Refining a nanobody against an ester cyclase

The target is an ester cyclase, possibly a single domain of it: MRSATSTALRVVARNLELYDTGNVAGADEVFAPDVIDHNPAGDAASGIDGMRALIAAVRDGFTGTQHRILFQQELPGGWVVLHWRMTGTHTGDAFGFAASGNPVDINGTDIIRVVDGEITEIHHVEELLKLTQQISSGAQSA

The starting design is a 114-residue nanobody: QVQLVESGGGLVQAEGSLRLSCLVSGDFLRGYKMGWYRQAPGKQREFVARISEDGFELYADSVRGRFTISKDNSKKTLYLQMGSLQPEDTAVYYCRLRRIPMYWGQGTQVTVSS

Backbone model:
């Protein structure tokens, strides 16, 4: 029985699962084609292609990724705020660093709008300074 | 060229059940983003439920726990099992491929009497 979890919370949880499984094609399950990423990587593509690229980048840089939701709250208008912890291992090129084998453990916060079961907007911040410190310790730069 | 044919609507009393079917013509069940929408008189069309290729199910809050979406790939058919029906579920129900926004089937009328 799946009646206890709202549509918006289901979609947000599924999005995190895409990162943990590296399921780039699964972006079609959760994102509107014209989704707005308010915090894109520098030259990232717009819309859902940007989301696919982000999922792929995490898959290519890290293995064993697990996102755990620490806090989440639904708000009017289909908005969800969530705070999560991501753990994993730095096993591929990421942020200009060759794979280090180092563990990673960072928090992040997303503010996501869900309309008709699709993510239409996302604001997101991650502890990127902490992440680069974790993956650069003992790593060799190209 | 995808055609969608909805069936199974009708008149039912409150707390009753119906099962809607959507026959999908052609070779197109890579459309694992198939779903159901509905439109009540005077209201905008709204999402009801969808199912992905790997079986991820999503439901609108208003129907969660009462409706079940399923598919049978061998019969090329999408289903919506509707239980505990209420008068506010009265609408024309449409099946649709989520990424093809220009095509809706003719719909099937569901009317729930009090």
């Amino acid at each position: 029985m799946r009646s206890a979890t709202s549509t918006a919370l289901r979609v947000v949880a599924r999005n995190l699962e895409l990162y943990d499984t590296g399921n780039v094609a699964g972006a079609d399950e959760v994102f509107a084609p014209d989704v707005i990423d308010h915090n894109p990587a520098g030259d990232a593509a717009s819309g859902i292609d940007g989301m696919r690229a982000l999922i792929a980048a995490v898959r290519d840089g890290f293995t064993g990724t697990q996102h755990r939701i620490l806090f989440q709250q639904e708000l009017p208008g289909g908005w969800v705020v969530l705070h999560w912890r991501m753990t994993g291992t730095h096993t591929g090129d990421a942020f200009g660093f060759a794979a280090s084998g180092n563990p990673v453990d960072i928090n992040g916060t997303d503010i996501i709008r869900v309309v008709d079961g699709e993510i239409t907007e996302i604001h997101h911040v991650e502890e990127l300074l902490k992440l680069t410190q974790q993956i650069s310790s003992g790593a060799q730069s190209a | 060229q995808v055609q969608l044919v909805e069936s199974g609507g009708g008149l039912v009393q409150a707390e009753g059940s119906l099962r809607l079917s959507c026959l999908v013509s052609g070779d197109f069940l890579r459309g694992y983003k198939m779903g159901w929408y509905r439109q009540a008189p005077g209201k905008q069309r709204e999402f009801v439920a969808r199912i992905s290729e790997d079986g991820f199910e999503l439901y609108a809050d208003s129907v969660r726990g009462r409706f079940t979406i399923s598919k049978d790939n061998s019969k090329k058919t999408l289903y919506l099992q509707m239980g505990s029906l209420q008068p506010e579920d009265t609408a024309v129900y449409y099946c649709r491929l989520r990424r093809i926004p220009m095509y809706w089937g003719q719909g099937t009328q569901v009317t729930v009497s009090s």

All structures and binding outcomes here come from computation, and none has been measured. Residues are numbered sequentially along each chain, not by an antibody scheme.

The nanobody leans on CDR2: Phe56 lies against target Arg10 and Arg14, Leu58 covers target Thr7, Val11 and Gly117, and Arg50 hydrogen-bonds to the target backbone. Lys33 in CDR1 and Arg98 and Arg99 in CDR3 face the acidic target residues Asp28 and Glu118. From the framework, Phe47 touches target Asp116, while Asp61 and Arg64 hold the stretch around target Ser6. Each round modifies the best design so far, called the parent sequence.

1. M102D puts an acid in place of a CDR3 methionine that has no lasting target contact. The variant is expected to bind on par with the parent sequence, which is kept. Asp102 also stays off the target. Lys33 gains a salt bridge to target Glu118 while Arg99 loses one to target Asp28, changes that may cancel.

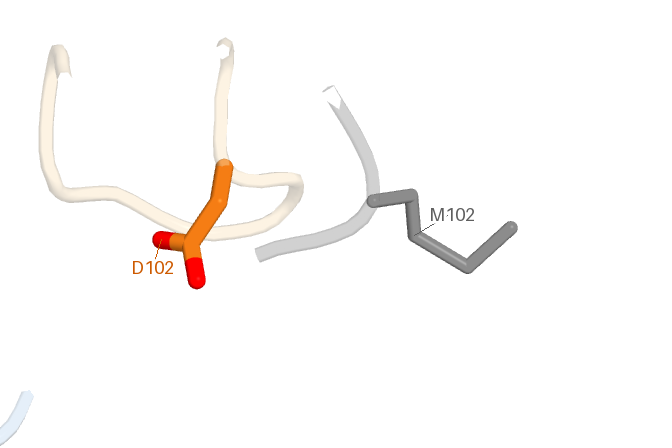
M102D, with the old binder laid onto the new pose, the old side chain gray and the new one orange; target residues, blue in close-ups, are too distant to appear. Throughout, dashed lines are the polar contacts of just the one model drawn; the text counts only contacts that most of the models share.

2. K33H, R50E and F56W replace the lysine paired with target Asp28, the arginine bonded to the backbone of target Glu29 and Gly117, and the ring against target Arg10 and Arg14. Predicted binding strength shrinks sharply, and the variant is dropped. No reliable pose emerges. Losing positive charge beside an acidic surface is a plausible cause, though the bulkier ring could also contribute.

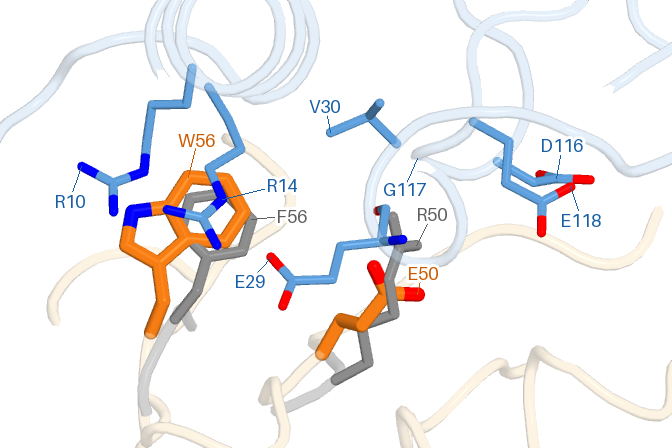
F56W and R50E near target Arg10, Arg14, Glu29, Asp116 and Glu118.

3. Y59S trims a CDR2 residue whose backbone hydrogen-bonds to target Thr7. The modelled effect on binding is neutral, so Tyr59 stays. Serine makes the same bond, which probably explains the tolerance, even though Phe56 slips off target Arg10 and Arg99 off target Asp28.

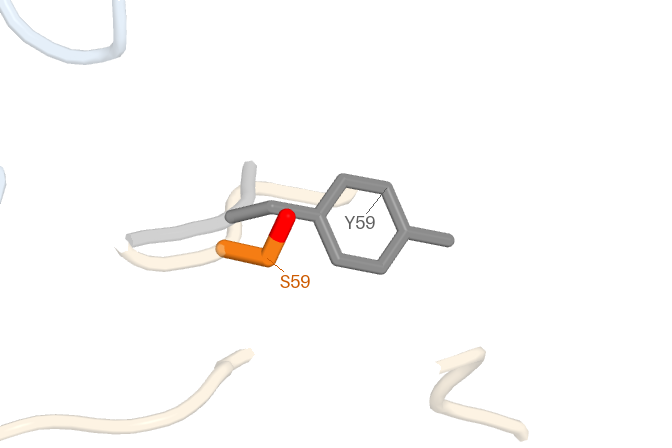
Y59S, with no target residue near enough to draw.

4. F56K and R99K replace the ring on target Arg10 and Arg14 and the arginine paired with target Asp28. Against the parent sequence, the computed outcome is strongly negative for binding, and both are discarded. The pose is uncertain. Lys56 may be repelled by the target arginines, but its effect cannot be separated from that of Lys99.

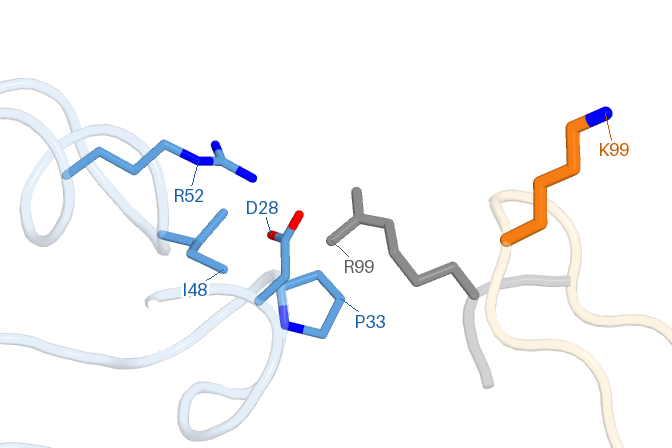
R99K laid onto the earlier pose, near target Asp28, Pro33, Ile48 and Arg52.

5. D54S removes a CDR2 acid paired with target Arg14 but close to target Glu29, F56Y alters the ring on target Arg10 and Arg14, and R98Q replaces an arginine contacting target Asp28 and Glu118. The variant is expected to bind about as well as the parent sequence, which stands. In a shifted pose, Ser54 hydrogen-bonds to target Glu29, Tyr56 rests on target Arg14 and Glu29, and Gln98 touches target Pro33 and bonds to target Glu118. These contacts may offset the lost salt bridges.

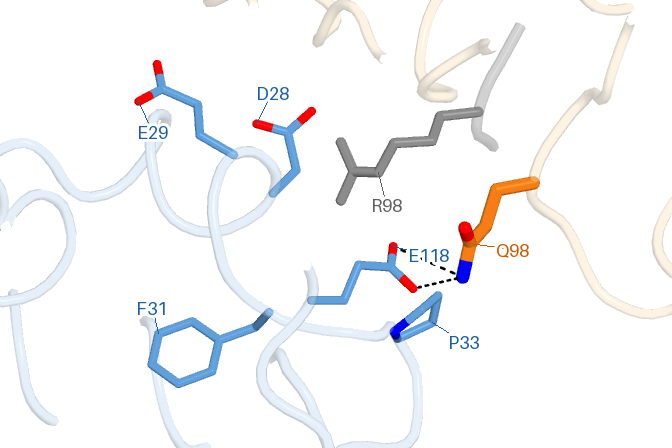
R98Q among target Asp28, Glu29, Phe31, Pro33 and Glu118.

6. F28T changes a CDR1 residue outside the interface, S52A a CDR2 residue against target Glu29, and D54S the acid between target Arg14 and Glu29. Predicted binding strength grows, and all three enter the parent sequence. Target Glu29 keeps its contact with Ala52 and gains a hydrogen bond from Ser54 and packing from Phe56, while Lys33 pairs with target Glu118. Trading repulsion between acids for a hydrogen bond may help, although no replacement is isolated.

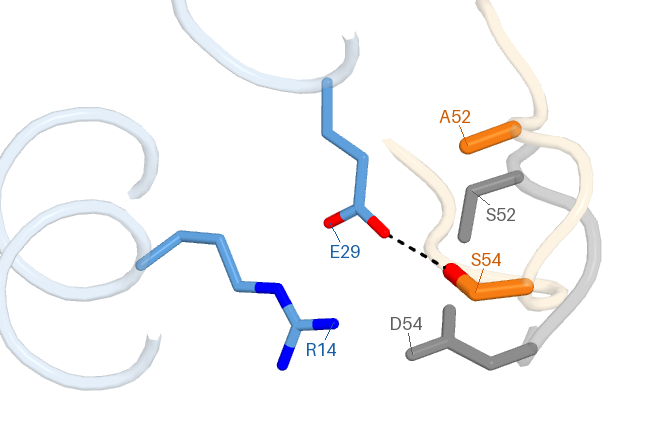
D54S and S52A beside target Arg14 and Glu29.

7. L58V shortens a CDR2 side chain now touching target Thr7, Arg10, Val11 and Gly117. The computed effect on binding is positive, and Val58 is carried forward. Valine reaches only target Val11 and Gly117, but Arg50 gains a salt bridge to target Glu118. The smaller residue perhaps lets that arginine settle more favorably.

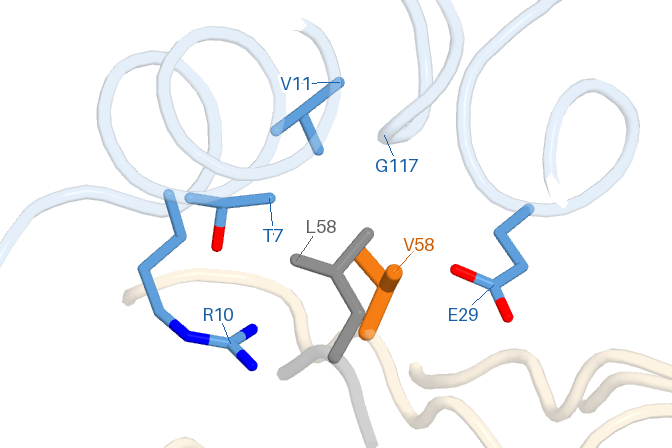
L58V with target Thr7, Arg10, Val11, Glu29 and Gly117.

8. S54T, F56T and Y59Q replace the serine bonded to target Glu29, the ring on target Arg10, Arg14 and Glu29, and the tyrosine whose backbone meets target Thr7. Relative to the parent sequence, the computed outcome is heavily negative for binding, and none is kept. The variant cannot be placed with confidence. Loss of the ring's broad packing surface is one possible reason.

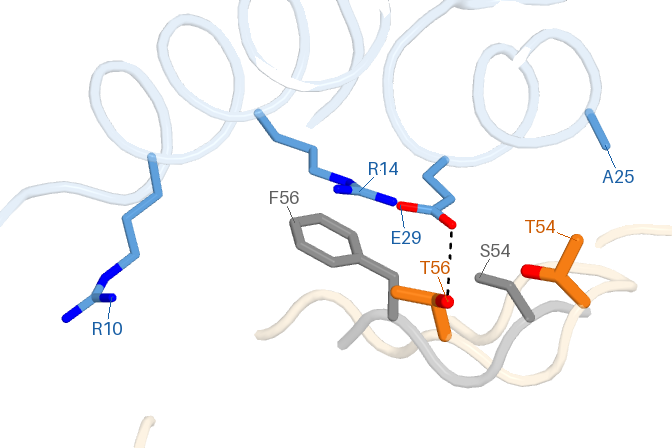
F56T and S54T near target Arg10, Arg14, Ala25 and Glu29.

9. F56Y alone adds a hydroxyl to the ring lying on target Arg10, Arg14 and Glu29. The variant is predicted to show stronger binding than the parent sequence, and it takes over. Tyr56 stays on target Arg14 and Glu29, while Arg64 now meets target Arg10 despite their like charges. A flat ring with a polar tip probably suits this charged patch.

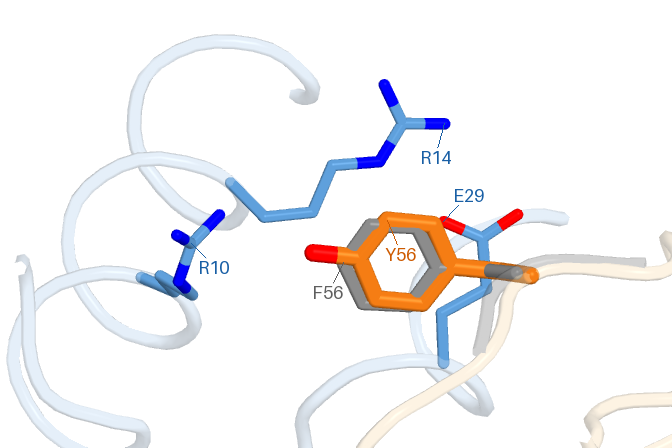
F56Y beside target Arg10, Arg14 and Glu29.

10. R98P replaces the CDR3 arginine that touches target Pro33 and pairs with target Glu118. Predicted binding strength persists, and the parent sequence is unchanged. Proline makes no stable contact. The lost salt bridge may be dispensable because Lys33 and Arg50 already pair with the same acid.

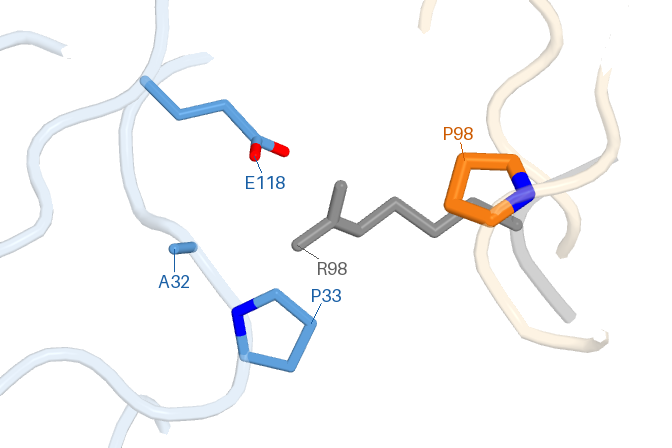
R98P near target Ala32, Pro33 and Glu118.

11. E53A removes a CDR2 acid that grazes target Asp28, while I100G and P101G change CDR3 residues that stay off the target. The modelled effect on binding is positive, and all three are adopted. None of the new residues holds the target, so contacts do not explain the gain. Less repulsion or a more adaptable CDR3 might.

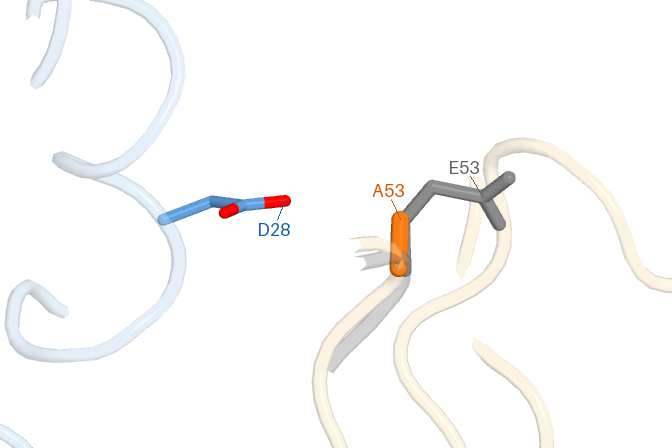
E53A beside target Asp28.

12. G31A changes a noncontacting CDR1 residue, and R98T replaces the arginine on target Pro33 and Glu118. Compared with the parent sequence, the computed outcome is flat for binding, so neither is retained. Neither new residue engages the target, again suggesting that the Arg98 salt bridge adds little.

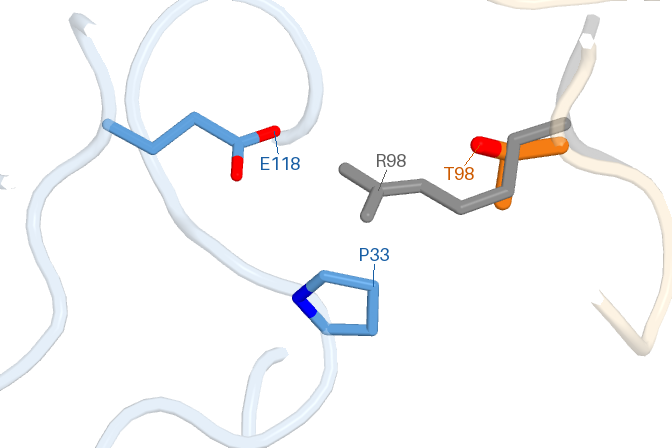
R98T near target Pro33 and Glu118.

13. R30S in CDR1 and M102D in CDR3 replace residues with no lasting target contact. The variant is expected to show stronger binding than the parent sequence and succeeds it. Both positions remain off the target, leaving the gain unexplained. M102D alone is neutral in round 1, which hints at a role for R30S, but the surrounding sequence differs.

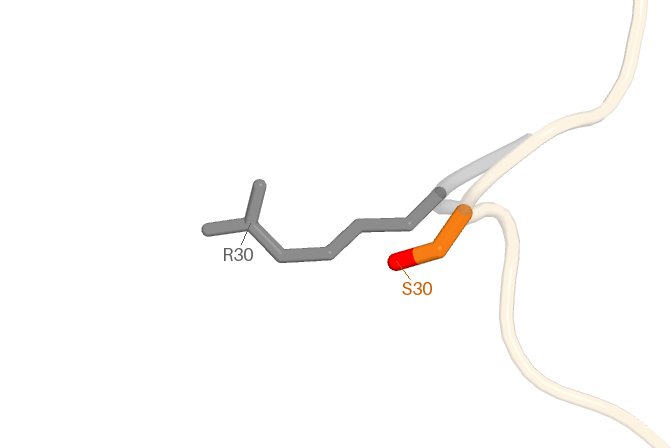
R30S, with no target residue within drawing range.

14. A52T, Y56M and R98H replace the alanine on target Glu29, the tyrosine on target Arg14 and Glu29, and the arginine paired with target Glu118. Predicted binding strength shrinks greatly, and the parent sequence stands. Thr52 still meets target Glu29, Met56 keeps only target Arg14, and His98 just brushes target Pro33. Reduced packing at binder position 56, along with lost framework contacts to target Ser6 and Arg10, may be responsible.

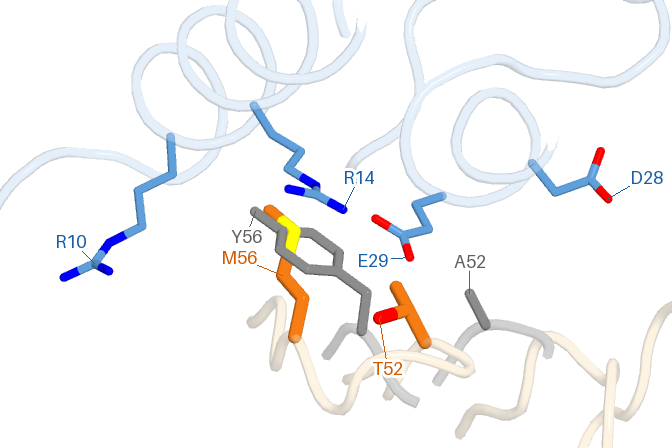
Y56M and A52T with target Arg10, Arg14, Asp28 and Glu29.

15. Y56E, V58I and R98K change the ring on target Arg14 and Glu29, the valine on target Gly117, and the arginine paired with target Glu118. The computed effect on binding is strongly negative, and the variant is set aside. No dependable pose is found. Glu56 lacks a ring and could repel target Glu29, though the other replacements may share the blame.

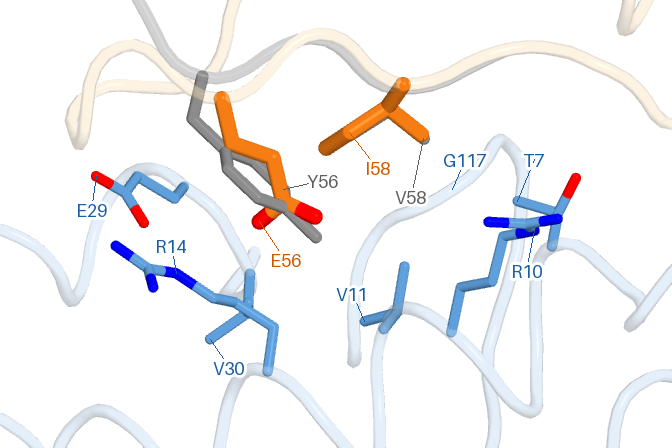
Y56E and V58I laid onto the earlier pose, near target Arg10, Val11, Arg14, Glu29 and Gly117.

16. Y56P alone replaces the tyrosine on target Arg14 and Glu29. Against the parent sequence, the computed outcome is sharply negative for binding, so Tyr56 stays. Proline touches only target Glu29, Ser54 loses its bond to that residue, and Val58 leaves target Gly117. Proline probably both removes packing surface and distorts CDR2.

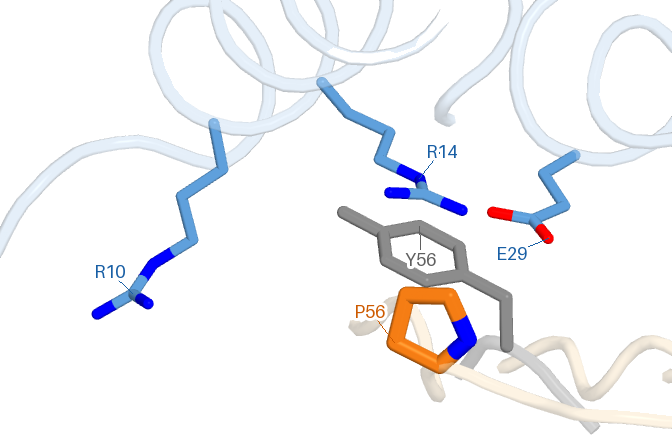
Y56P beside target Arg10, Arg14 and Glu29.

17. R50D replaces the arginine that bonds to the backbone of target Asp116 and Gly117 and pairs with target Glu118, while Y56K replaces the ring on target Arg14 and Glu29. The variant is predicted to bind far more weakly than the parent sequence and is dropped. Its placement is unresolved. Both replacements may bring like charges together, Asp50 near target Glu118 and Lys56 near target Arg14.

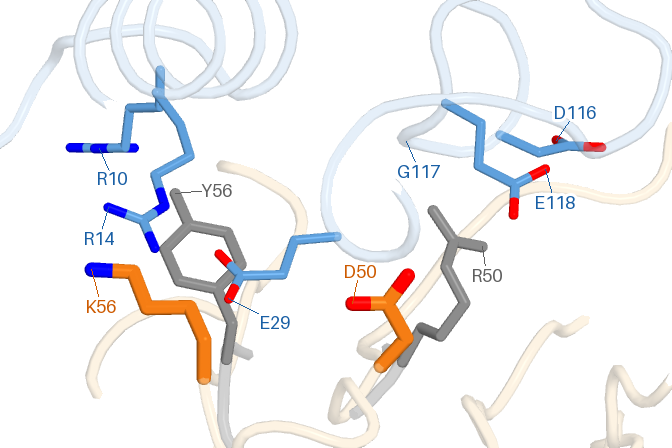
R50D and Y56K with target Arg10, Arg14, Glu29, Asp116, Gly117 and Glu118.

The best design comes from round 13 and is predicted to bind far better than the start. It carries F28T, R30S, S52A, E53A, D54S, F56Y, L58V, I100G, P101G and M102D.

Final sequence: QVQLVESGGGLVQAEGSLRLSCLVSGDTLSGYKMGWYRQAPGKQREFVARIAASGYEVYADSVRGRFTISKDNSKKTLYLQMGSLQPEDTAVYYCRLRRGGDYWGQGTQVTVSS

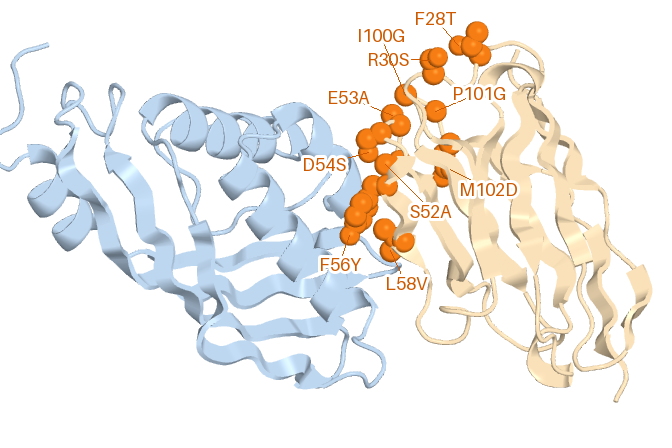
The final complex, with the target pale blue, the binder pale orange and side chains that differ from the start shown as orange spheres.

For this target, the predictions favor a binder centred on CDR2, with tyrosine, or less favorably phenylalanine, at position 56 against target Arg14 and Glu29. Small neighbors suit it: Ala52 and a hydrogen-bonding Ser54 at target Glu29, and Val58 at target Gly117. Positive side chains at binder positions 33 and 50 complement target Asp28 and Glu118, while framework Phe47 rests on target Asp116, and Asp61 and Arg64 hold target Thr7. Binder positions 59 and 98 appear more tolerant.

The predictions argue against proline at binder position 56. Less certainly, since the evidence comes from combined replacements, they also disfavor other nonaromatic residues there and acids at binder positions 50, 53 and 54, which face the target's acidic surface.